Q: How does a small helical protein grip a surface where greasy patches sit among charged groups of both signs, and where exposed strand and loop backbone also wants hydrogen-bond partners? The target is a DUF2190 family protein from an archaeon, and the binder is a 92-residue minibinder.
Target sequence: MSDVNLPADPDTRADFANFVLEENCDHIPIVAEAAMTYRDMIVMEPWCGIADHTLAIGAAGTLHVKRGILVRSSRIETGTVFALFGQEVWFNAVTGEYIDTEAEDLFLVGYVREVVNADGRFGFEKRRYVIEGEAT
Starting binder sequence: GYYREPSEFDFEKFSEADTRKYLKAAARVLVKQKVYRPEENAKLVVKLLKRAAKRPEYREFIREVLEYLEENAKKHKHGKYLIKEIKKILAQ

The two are predicted to dock like this:
């Protein structure tokens, strides 16, 4: 199960991706609180992690919580643009979308490393732990 | 590792609407959020606006960005910088 993350590249879901597999892999055991799909961003406080498995609610599995992995995605909320390197990446755990502006009920999950391209994809460096957003 | 996208915006690949969204977002993020290397990003935003200003269809939009910054970021260090540079761009 864990070796299916080797190597990980979200933009080429059917292909091998560049995933840094370290000797000290950071996977935590979980029981799914909602259905999830392989490679979903999952917030289970304090962690943000990438789903290692497609799980039905109540199923056991793991999250990949390692800090610093590159995540690529097109799951950008309408109106959000990841235009600058190092821009904060906020996540809506209900919609599964990334948002460029801090707000209540959002989670800081990373920082932009690859600005959005014409195909609507961007890349960010993932945090291990979320920060809960505040109203501004 | 794999490198997908350089930092430079490709005006030929984006629609006019998406280009406007990108340029507005870049200015907004610089003045409303913490970003890595903010001085370098400020210069990048100016570079992008200069390139956009070479196209007539974007000049009114660039004025809209200036109005946004004057209303929302007039006292911000990077807002002041952007306002100054945009006024120079629009004077050309």
């Amino acid at each position: 199960m864990s070796d299916v993350n080797l190597p990980a590249d979200p933009d080429t879901r059917a292909d091998f991706a560049n995933f840094v597999l370290e000797e000290n892999c950071d996977h935590i055991p979980i029981v799914a609180e909602a259905a999830m799909t392989y490679r979903d961003m999952i917030v289970m406080e304090p962690w943000c992690g990438i789903a290692d498995h497609t799980l039905a609610i109540g199923a056991a599995g793991t999250l990949h919580v390692k800090r610093g992995i590159l995540v690529r995605s097109s799951r950008i909320e309408t109106g959000t643009v990841f235009a600058l390197f190092g821009q904060e990446v906020w996540f809506n755990a209900v919609t599964g979308e990334y948002i460029d502006t801090e707000a209540e009920d959002l989670f800081l999950v990373g920082y932009v490393r690859e600005v959005v391209n014409a195909d609507g994809r961007f890349g960010f460096e993932k945090r291990r732990y979320v920060i809960e957003g505040e109203a501004t | 590792g794999y490198y997908r996208e350089p930092s430079e915006f490709d005006f030929e690949k984006f629609s006019e609407a998406d280009t406007r969204k990108y340029l507005k977002a870049a200015a907004r993020v610089l003045v409303k959020q913490k970003v890595y290397r903010p001085e370098e990003n400020a210069k990048l935003v100016v570079k992008l606006l200069k390139r956009a200003a070479k196209r007539p269809e974007y000049r009114e939009f660039i004025r809209e960005v200036l109005e946004y910054l004057e209303e929302n970021a007039k006292k911000h260090k990077h807002g002041k910088y952007l306002i100054k540079e945009i006024k120079k761009i629009l004077a050309q």

A: Each binder side chain has to match its own small neighbourhood. On the target, Val81, Ala83, Leu84 and Phe85 offer nonpolar surface, Arg72, Arg113 and Arg121 carry positive charge, and Asp100, Glu114 and Asp119 carry negative charge. All structures and binding effects discussed here are calculated, not measured in a laboratory.

Q: The starting design is the first template. Its Arg4, in the N-terminal loop, pairs with target Asp11 but also lies against like-charged Arg72, and Arg28 on helix 1 pairs with Asp100. Should I prioritize Arg4→Lys + Arg28→Tyr when choosing which binders to make?

A: No, deprioritize it; binding is predicted to fall. Neither new side chain is placed reliably. Lys4 keeps the positive charge, but Tyr28 cannot replace the charge pair with Asp100, which may contribute to the loss. The template stays as it is.

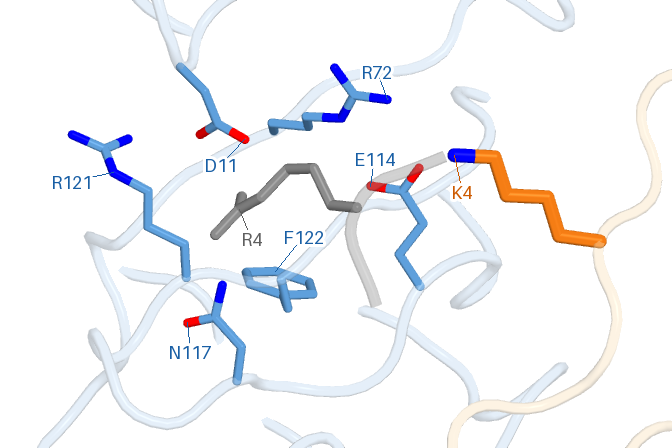
Arg4→Lys, with the old side chain in gray, the new one in orange and target residues including Asp11, Arg72 and Glu114 in blue. The close-ups each come from a single predicted structure, whose polar contacts are dashed; a bond that most other predictions lack is treated as absent in the text.

Q: Next come two N-terminal loop positions: Glu5, with no steady target contact, and Ser7, which only grazes target Val115. How would you characterise the impact of Glu5→Met + Ser7→Tyr on the bound state?

A: The bound state is predicted to be destabilised. The model gives no dependable position for either replacement. Tyr7 is much larger than serine and may crowd a spot that offered little contact, though the pair cannot be separated. The template is unchanged.

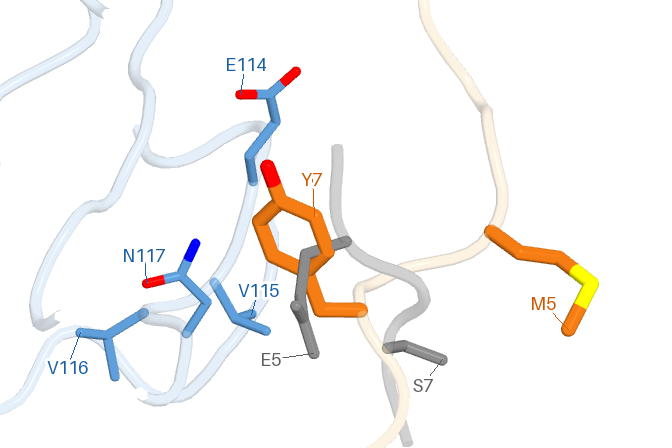
Ser7→Tyr and Glu5→Met near target residues Glu114, Val115, Val116 and Asn117.

Q: Val29 on helix 1 lies against target Leu84 and Gln87. Does Val29→Ile make the binder–target association less stable?

A: No, association is predicted to become more stable. Ile29 touches the same two residues, and the modelled pose shifts somewhat. Its extra carbon probably fills the nonpolar contact better. As a single replacement, it earns the credit itself, and Ile29 joins the template.

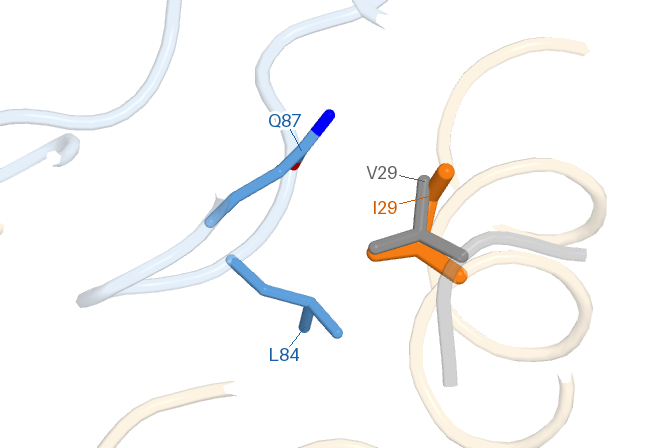
Val29→Ile beside target Leu84 and Gln87.

Q: Is it correct to say that the Ala26→Val + Gln33→Ser + Tyr36→Leu variant outperforms the template in binding the target?

A: Incorrect; predicted performance is about on par. Val26, on helix 1, still contacts target Leu84. In the loop after that helix, Ser33 loses Gln33's hydrogen bond to the backbone of Asp100, while position 36 trades Phe85 for Gly86 and Tyr111, with a backbone hydrogen bond to Gly86. Arg4 also gains hydrogen bonds to Arg113 and Val115, so gains and losses may cancel. None of the three is carried forward.

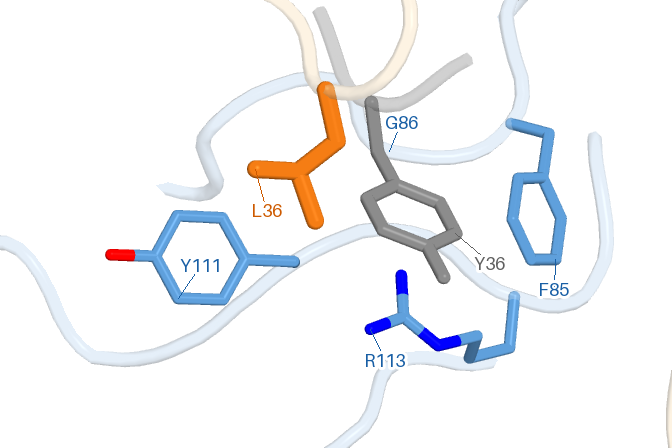
Tyr36→Leu near target residues Phe85, Gly86, Tyr111 and Arg113.

Q: At the binder's N-terminus, Tyr2 lies against target Leu21, while Tyr3 has no steady contact. Does the Tyr2→His + Tyr3→Phe variant weaken or strengthen the association?

A: It is predicted to weaken it, by a large margin, and neither new side chain settles in the model. Histidine is more polar than tyrosine and may suit Leu21 less well, but Phe3 could share the blame. The template keeps both tyrosines.

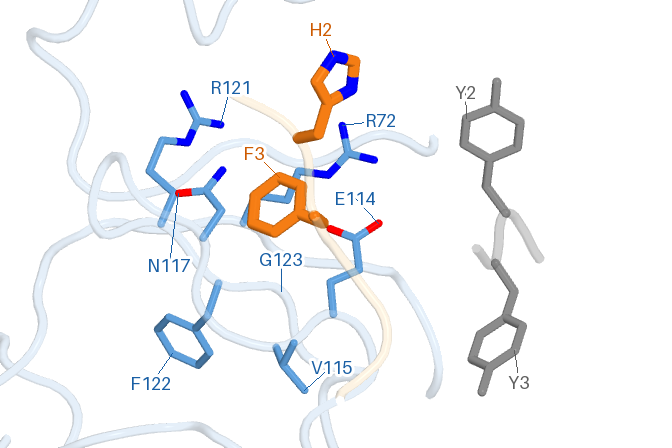
Tyr3→Phe and Tyr2→His near target residues including Arg72, Glu114 and Arg121.

Q: Say we engineer Tyr2→Phe + Arg4→Lys into the binder. In the template, Arg4 now rests on target Leu70, still close to Arg72. Gain, loss, or no real change in binding?

A: A loss, by prediction. Phe2 keeps the aromatic ring without the hydroxyl, and Lys4 keeps the charge, yet neither is positioned with confidence. The contacts do not show which replacement matters, and both are dropped.

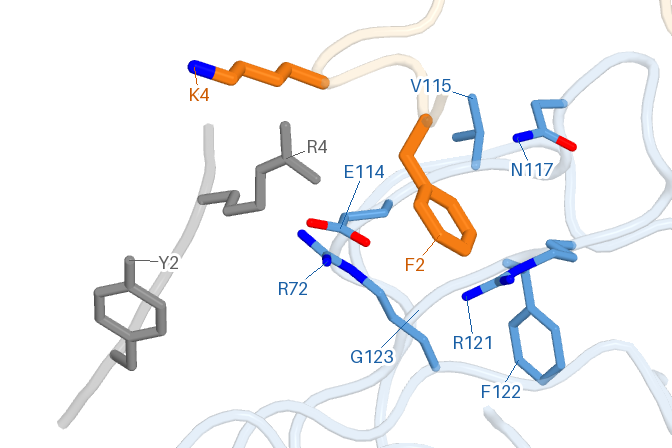
Tyr2→Phe and Arg4→Lys near target residues including Arg72, Glu114 and Arg121.

Q: Tyr22 on helix 1 contacts target Ala83, Val115 and Val116, and its side chain hydrogen-bonds to the backbone of Ala83. Should I prioritize Arg4→Tyr + Tyr22→Gly?

A: No, deprioritize it; binding is predicted to fall steeply. Gly22 has no side chain with which to make any of those contacts, a likely cause, although Tyr4 changes at the same time. The template stands.

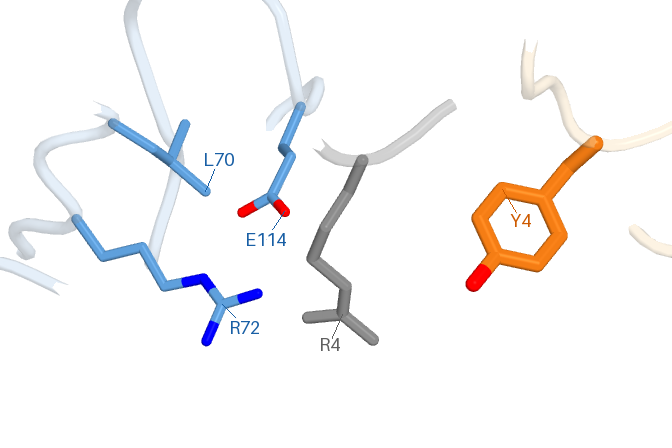
Arg4→Tyr near target residues Leu70, Arg72 and Glu114.

Q: How would you characterise the impact of Tyr3→Trp + Ser7→Leu + Tyr36→Met on the bound state?

A: It is predicted to be strongly destabilised, with none of the three side chains placed reliably. Tyr36 gives up its contact with target Phe85, while Trp3 and Leu7 add bulk where the template makes little side-chain contact. Crowding is possible, but the contacts do not settle the cause. Nothing is kept.

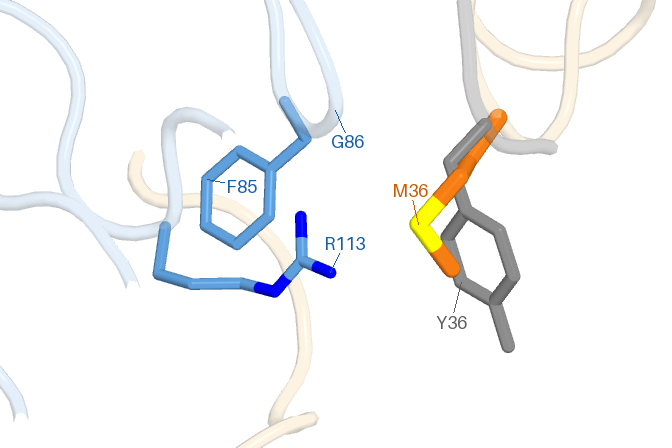
Tyr36→Met near target residues Phe85, Gly86 and Arg113.

Q: Does Tyr22→Leu, on its own, make the association less stable?

A: Yes, association is predicted to become far less stable. Leucine is nonpolar and has no aromatic ring, so it cannot supply tyrosine's side-chain hydrogen bond to Ala83, which probably explains much of the loss. This variant isolates the position, and Tyr22 stays in the template.

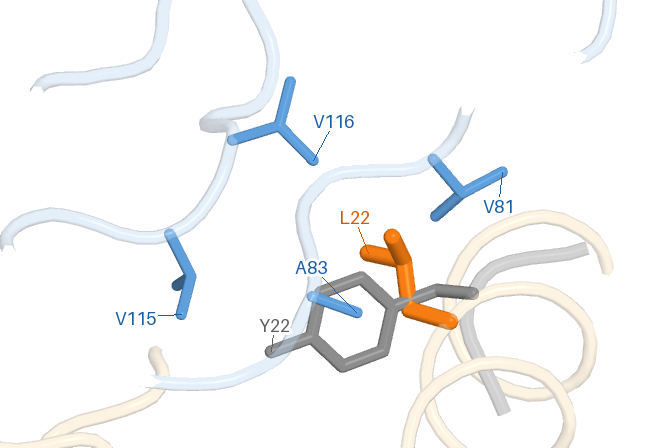
Tyr22→Leu near target residues Val81, Ala83, Val115 and Val116.

Q: Asn41 on helix 2 touches target Leu84, and its side chain hydrogen-bonds to the backbone of Phe85. Is it correct to say that the Gln33→Ser + Asn41→Leu variant outperforms the template?

A: Incorrect; it is predicted to underperform badly. Leu41 could still offer nonpolar contact but not the hydrogen bond, a plausible reason for the drop. Ser33 appeared earlier in a variant that held level, which points towards position 41 without proving it. Both originals remain.

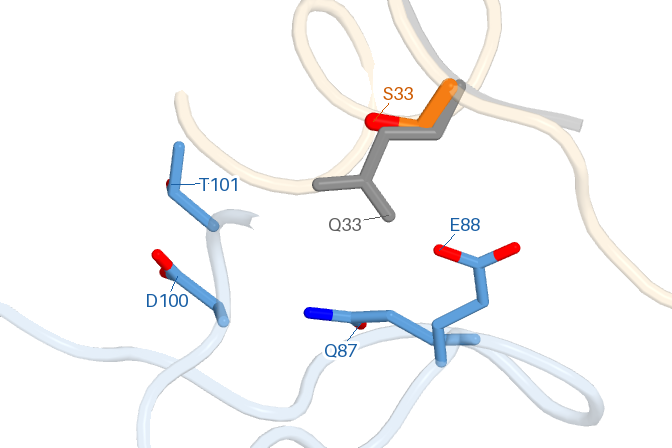
Gln33→Ser near target residues Gln87, Glu88, Asp100 and Thr101.

Q: Does the Arg4→Asn + Glu5→Asn + Tyr36→Glu variant weaken or strengthen the association?

A: It is predicted to strengthen it, by a large margin. Asn4 leaves Leu70 and rests on target Glu114, Asn5 has no steady contact, and Glu36 forms a salt bridge with Arg113 plus a backbone hydrogen bond to Gly86. Better charge matching is the likely theme: one positive charge leaves the neighbourhood of Arg72, and a negative one meets Arg113. The three shares cannot be separated, and all three enter the template.

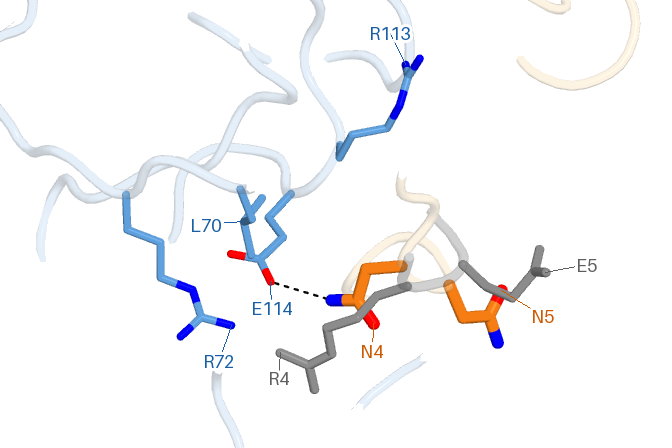
Arg4→Asn and Glu5→Asn near target residues Leu70, Arg72, Arg113 and Glu114.

Q: Say we engineer Ala26→Ile + Leu30→Glu into helix 1, where Ala26 contacts target Leu84 and Leu30 grazes it. Gain, loss, or no real change?

A: A large loss, by prediction, with neither side chain confidently placed. Putting a charged Glu30 close to nonpolar Leu84 is a likely problem, though the bulkier Ile26 may also contribute. The template is unchanged.

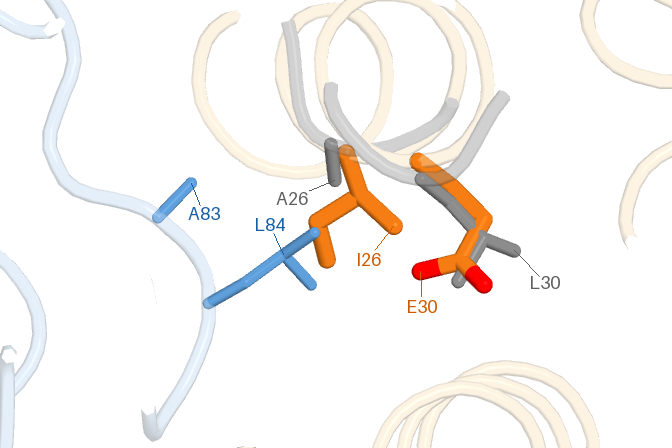
Ala26→Ile and Leu30→Glu near target residues Ala83 and Leu84.

Q: Phe14, in the loop before helix 1, lies on target Asn117 and Ala118. Should I prioritize Phe14→Ser + Gln33→Arg?

A: No, deprioritize it; binding is predicted to fall. Ser14 loses steady contact, while Arg33 keeps a hydrogen bond to Thr101 but loses the one to the backbone of Asp100. The contacts do not reveal which change costs more. Phe14 and Gln33 stay.

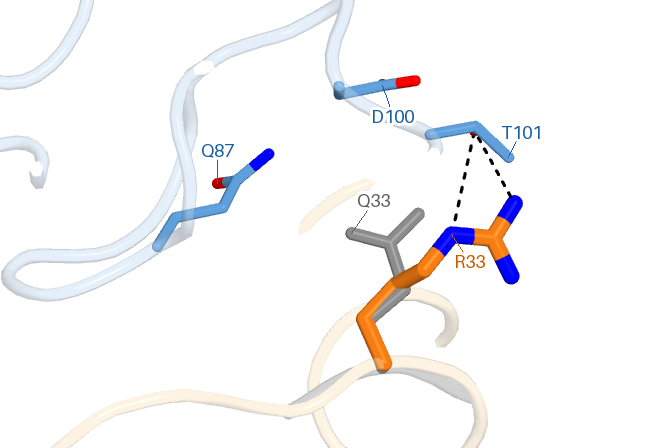
Gln33→Arg near target residues Gln87, Asp100 and Thr101.

Q: How would you characterise the impact of Phe14→Ala + Leu44→Glu on the bound state?

A: It is predicted to be stabilised. Ala14 only brushes Ala118, and position 44, on helix 2, touches nothing before or after. Elsewhere, Tyr2 now contacts Arg72 and hydrogen-bonds to Arg121, while Gly1's backbone hydrogen-bonds to Asn117. Those gains may outweigh the lost phenylalanine contact, but neither replacement can claim the credit alone. Both join the template.

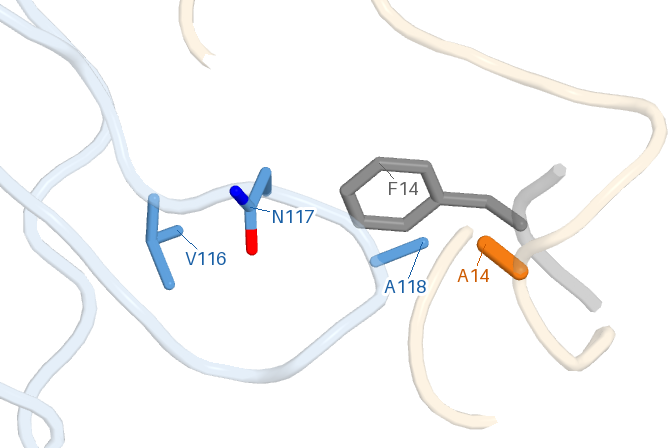
Phe14→Ala near target residues Val116, Asn117 and Ala118.

Q: Does Ala14→Ser + Arg28→Ser + Leu30→Tyr make the association less stable?

A: Yes, association is predicted to become less stable. Ser14 still brushes Ala118, but Ser28 loses a faint contact with Asp100, Tyr30 loses Leu84, and the neighbouring Lys13 loses its salt bridge with Asp119. Swapping nonpolar Leu30 for a more polar residue may hurt, though it is one change among three. The template keeps its residues.

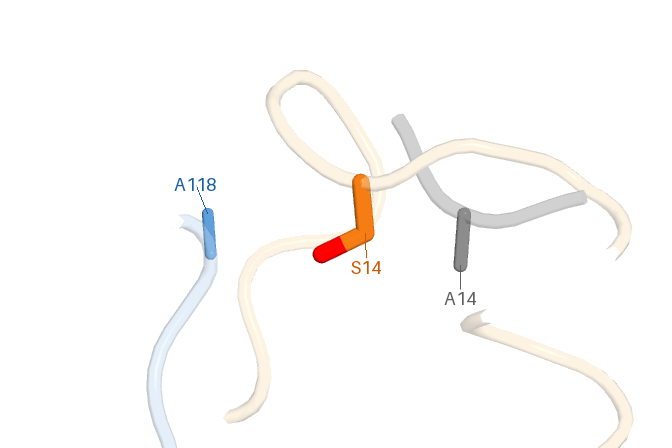
Ala14→Ser beside target Ala118.

Q: Is it correct to say that the Tyr2→Pro + Ile29→Val variant outperforms the template?

A: Incorrect; it is predicted to underperform. Pro2 loses the contacts with Arg72 and Arg121 and barely reaches Glu114, whereas Val29 still touches Leu84 and Gln87. Proline has neither tyrosine's ring nor its hydroxyl, a likely cost, and the smaller Val29 may add to it. Tyr2 and Ile29 stay.

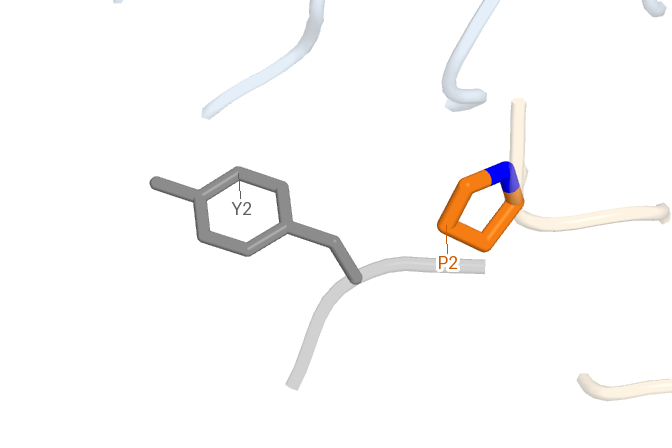
Tyr2→Pro, with the old binder laid onto the new pose and no target residue close enough to be drawn.

Q: Pro6, in the N-terminal loop, now touches target Leu84. Does the Tyr2→Ala + Pro6→Phe + Glu36→Asn variant weaken or strengthen the association?

A: It is predicted to weaken it greatly, and no new side chain is placed reliably. Asn36 is uncharged, so it cannot keep the salt bridge with Arg113, one probable cost among several. All three are rejected.

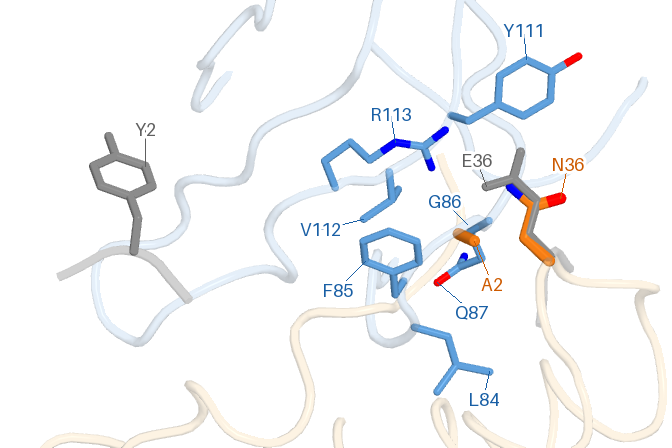
Tyr2→Ala and Glu36→Asn near target residues including Phe85, Gly86 and Arg113.

Q: Which design does that leave as the overall best?

A: The template carrying Arg4→Asn, Glu5→Asn, Phe14→Ala, Val29→Ile, Tyr36→Glu and Leu44→Glu. It is predicted to bind far better than the starting design, with a confidently modelled interface.
Final binder sequence: GYYNNPSEFDFEKASEADTRKYLKAAARILVKQKVERPEENAKEVVKLLKRAAKRPEYREFIREVLEYLEENAKKHKHGKYLIKEIKKILAQ

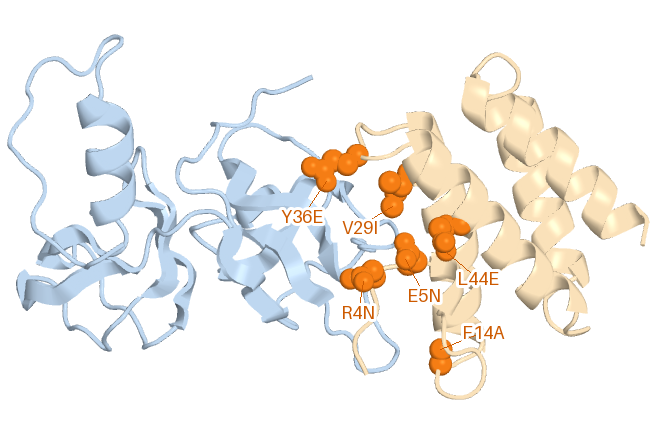
The whole final complex, with the target in pale blue, the binder in pale orange and the side chains that differ from the start as orange spheres.

Q: What does this target want from a binder?

A: The predictions favor tyrosine at position 22 most clearly, for its ring and its hydrogen bond to Ala83; leucine alone fails there. Isoleucine at 29 is favored over valine against Leu84 and Gln87. Other lessons are less certain because replacements came together. Position 2 seems to want tyrosine, since every variant that changes it does worse. Position 30 seems to want a nonpolar side chain near Leu84, and position 41 a polar one that can reach the backbone of Phe85. Position 36 benefits from a negative charge facing Arg113, at least alongside Asn4 and Asn5. At position 4, asparagine appears in the strongest gain, so avoid assuming that a positive charge beside Arg72 helps. Position 14 tolerates alanine, and bulk there is not essential. Avoid charge against Leu84, and be wary of large side chains at position 7.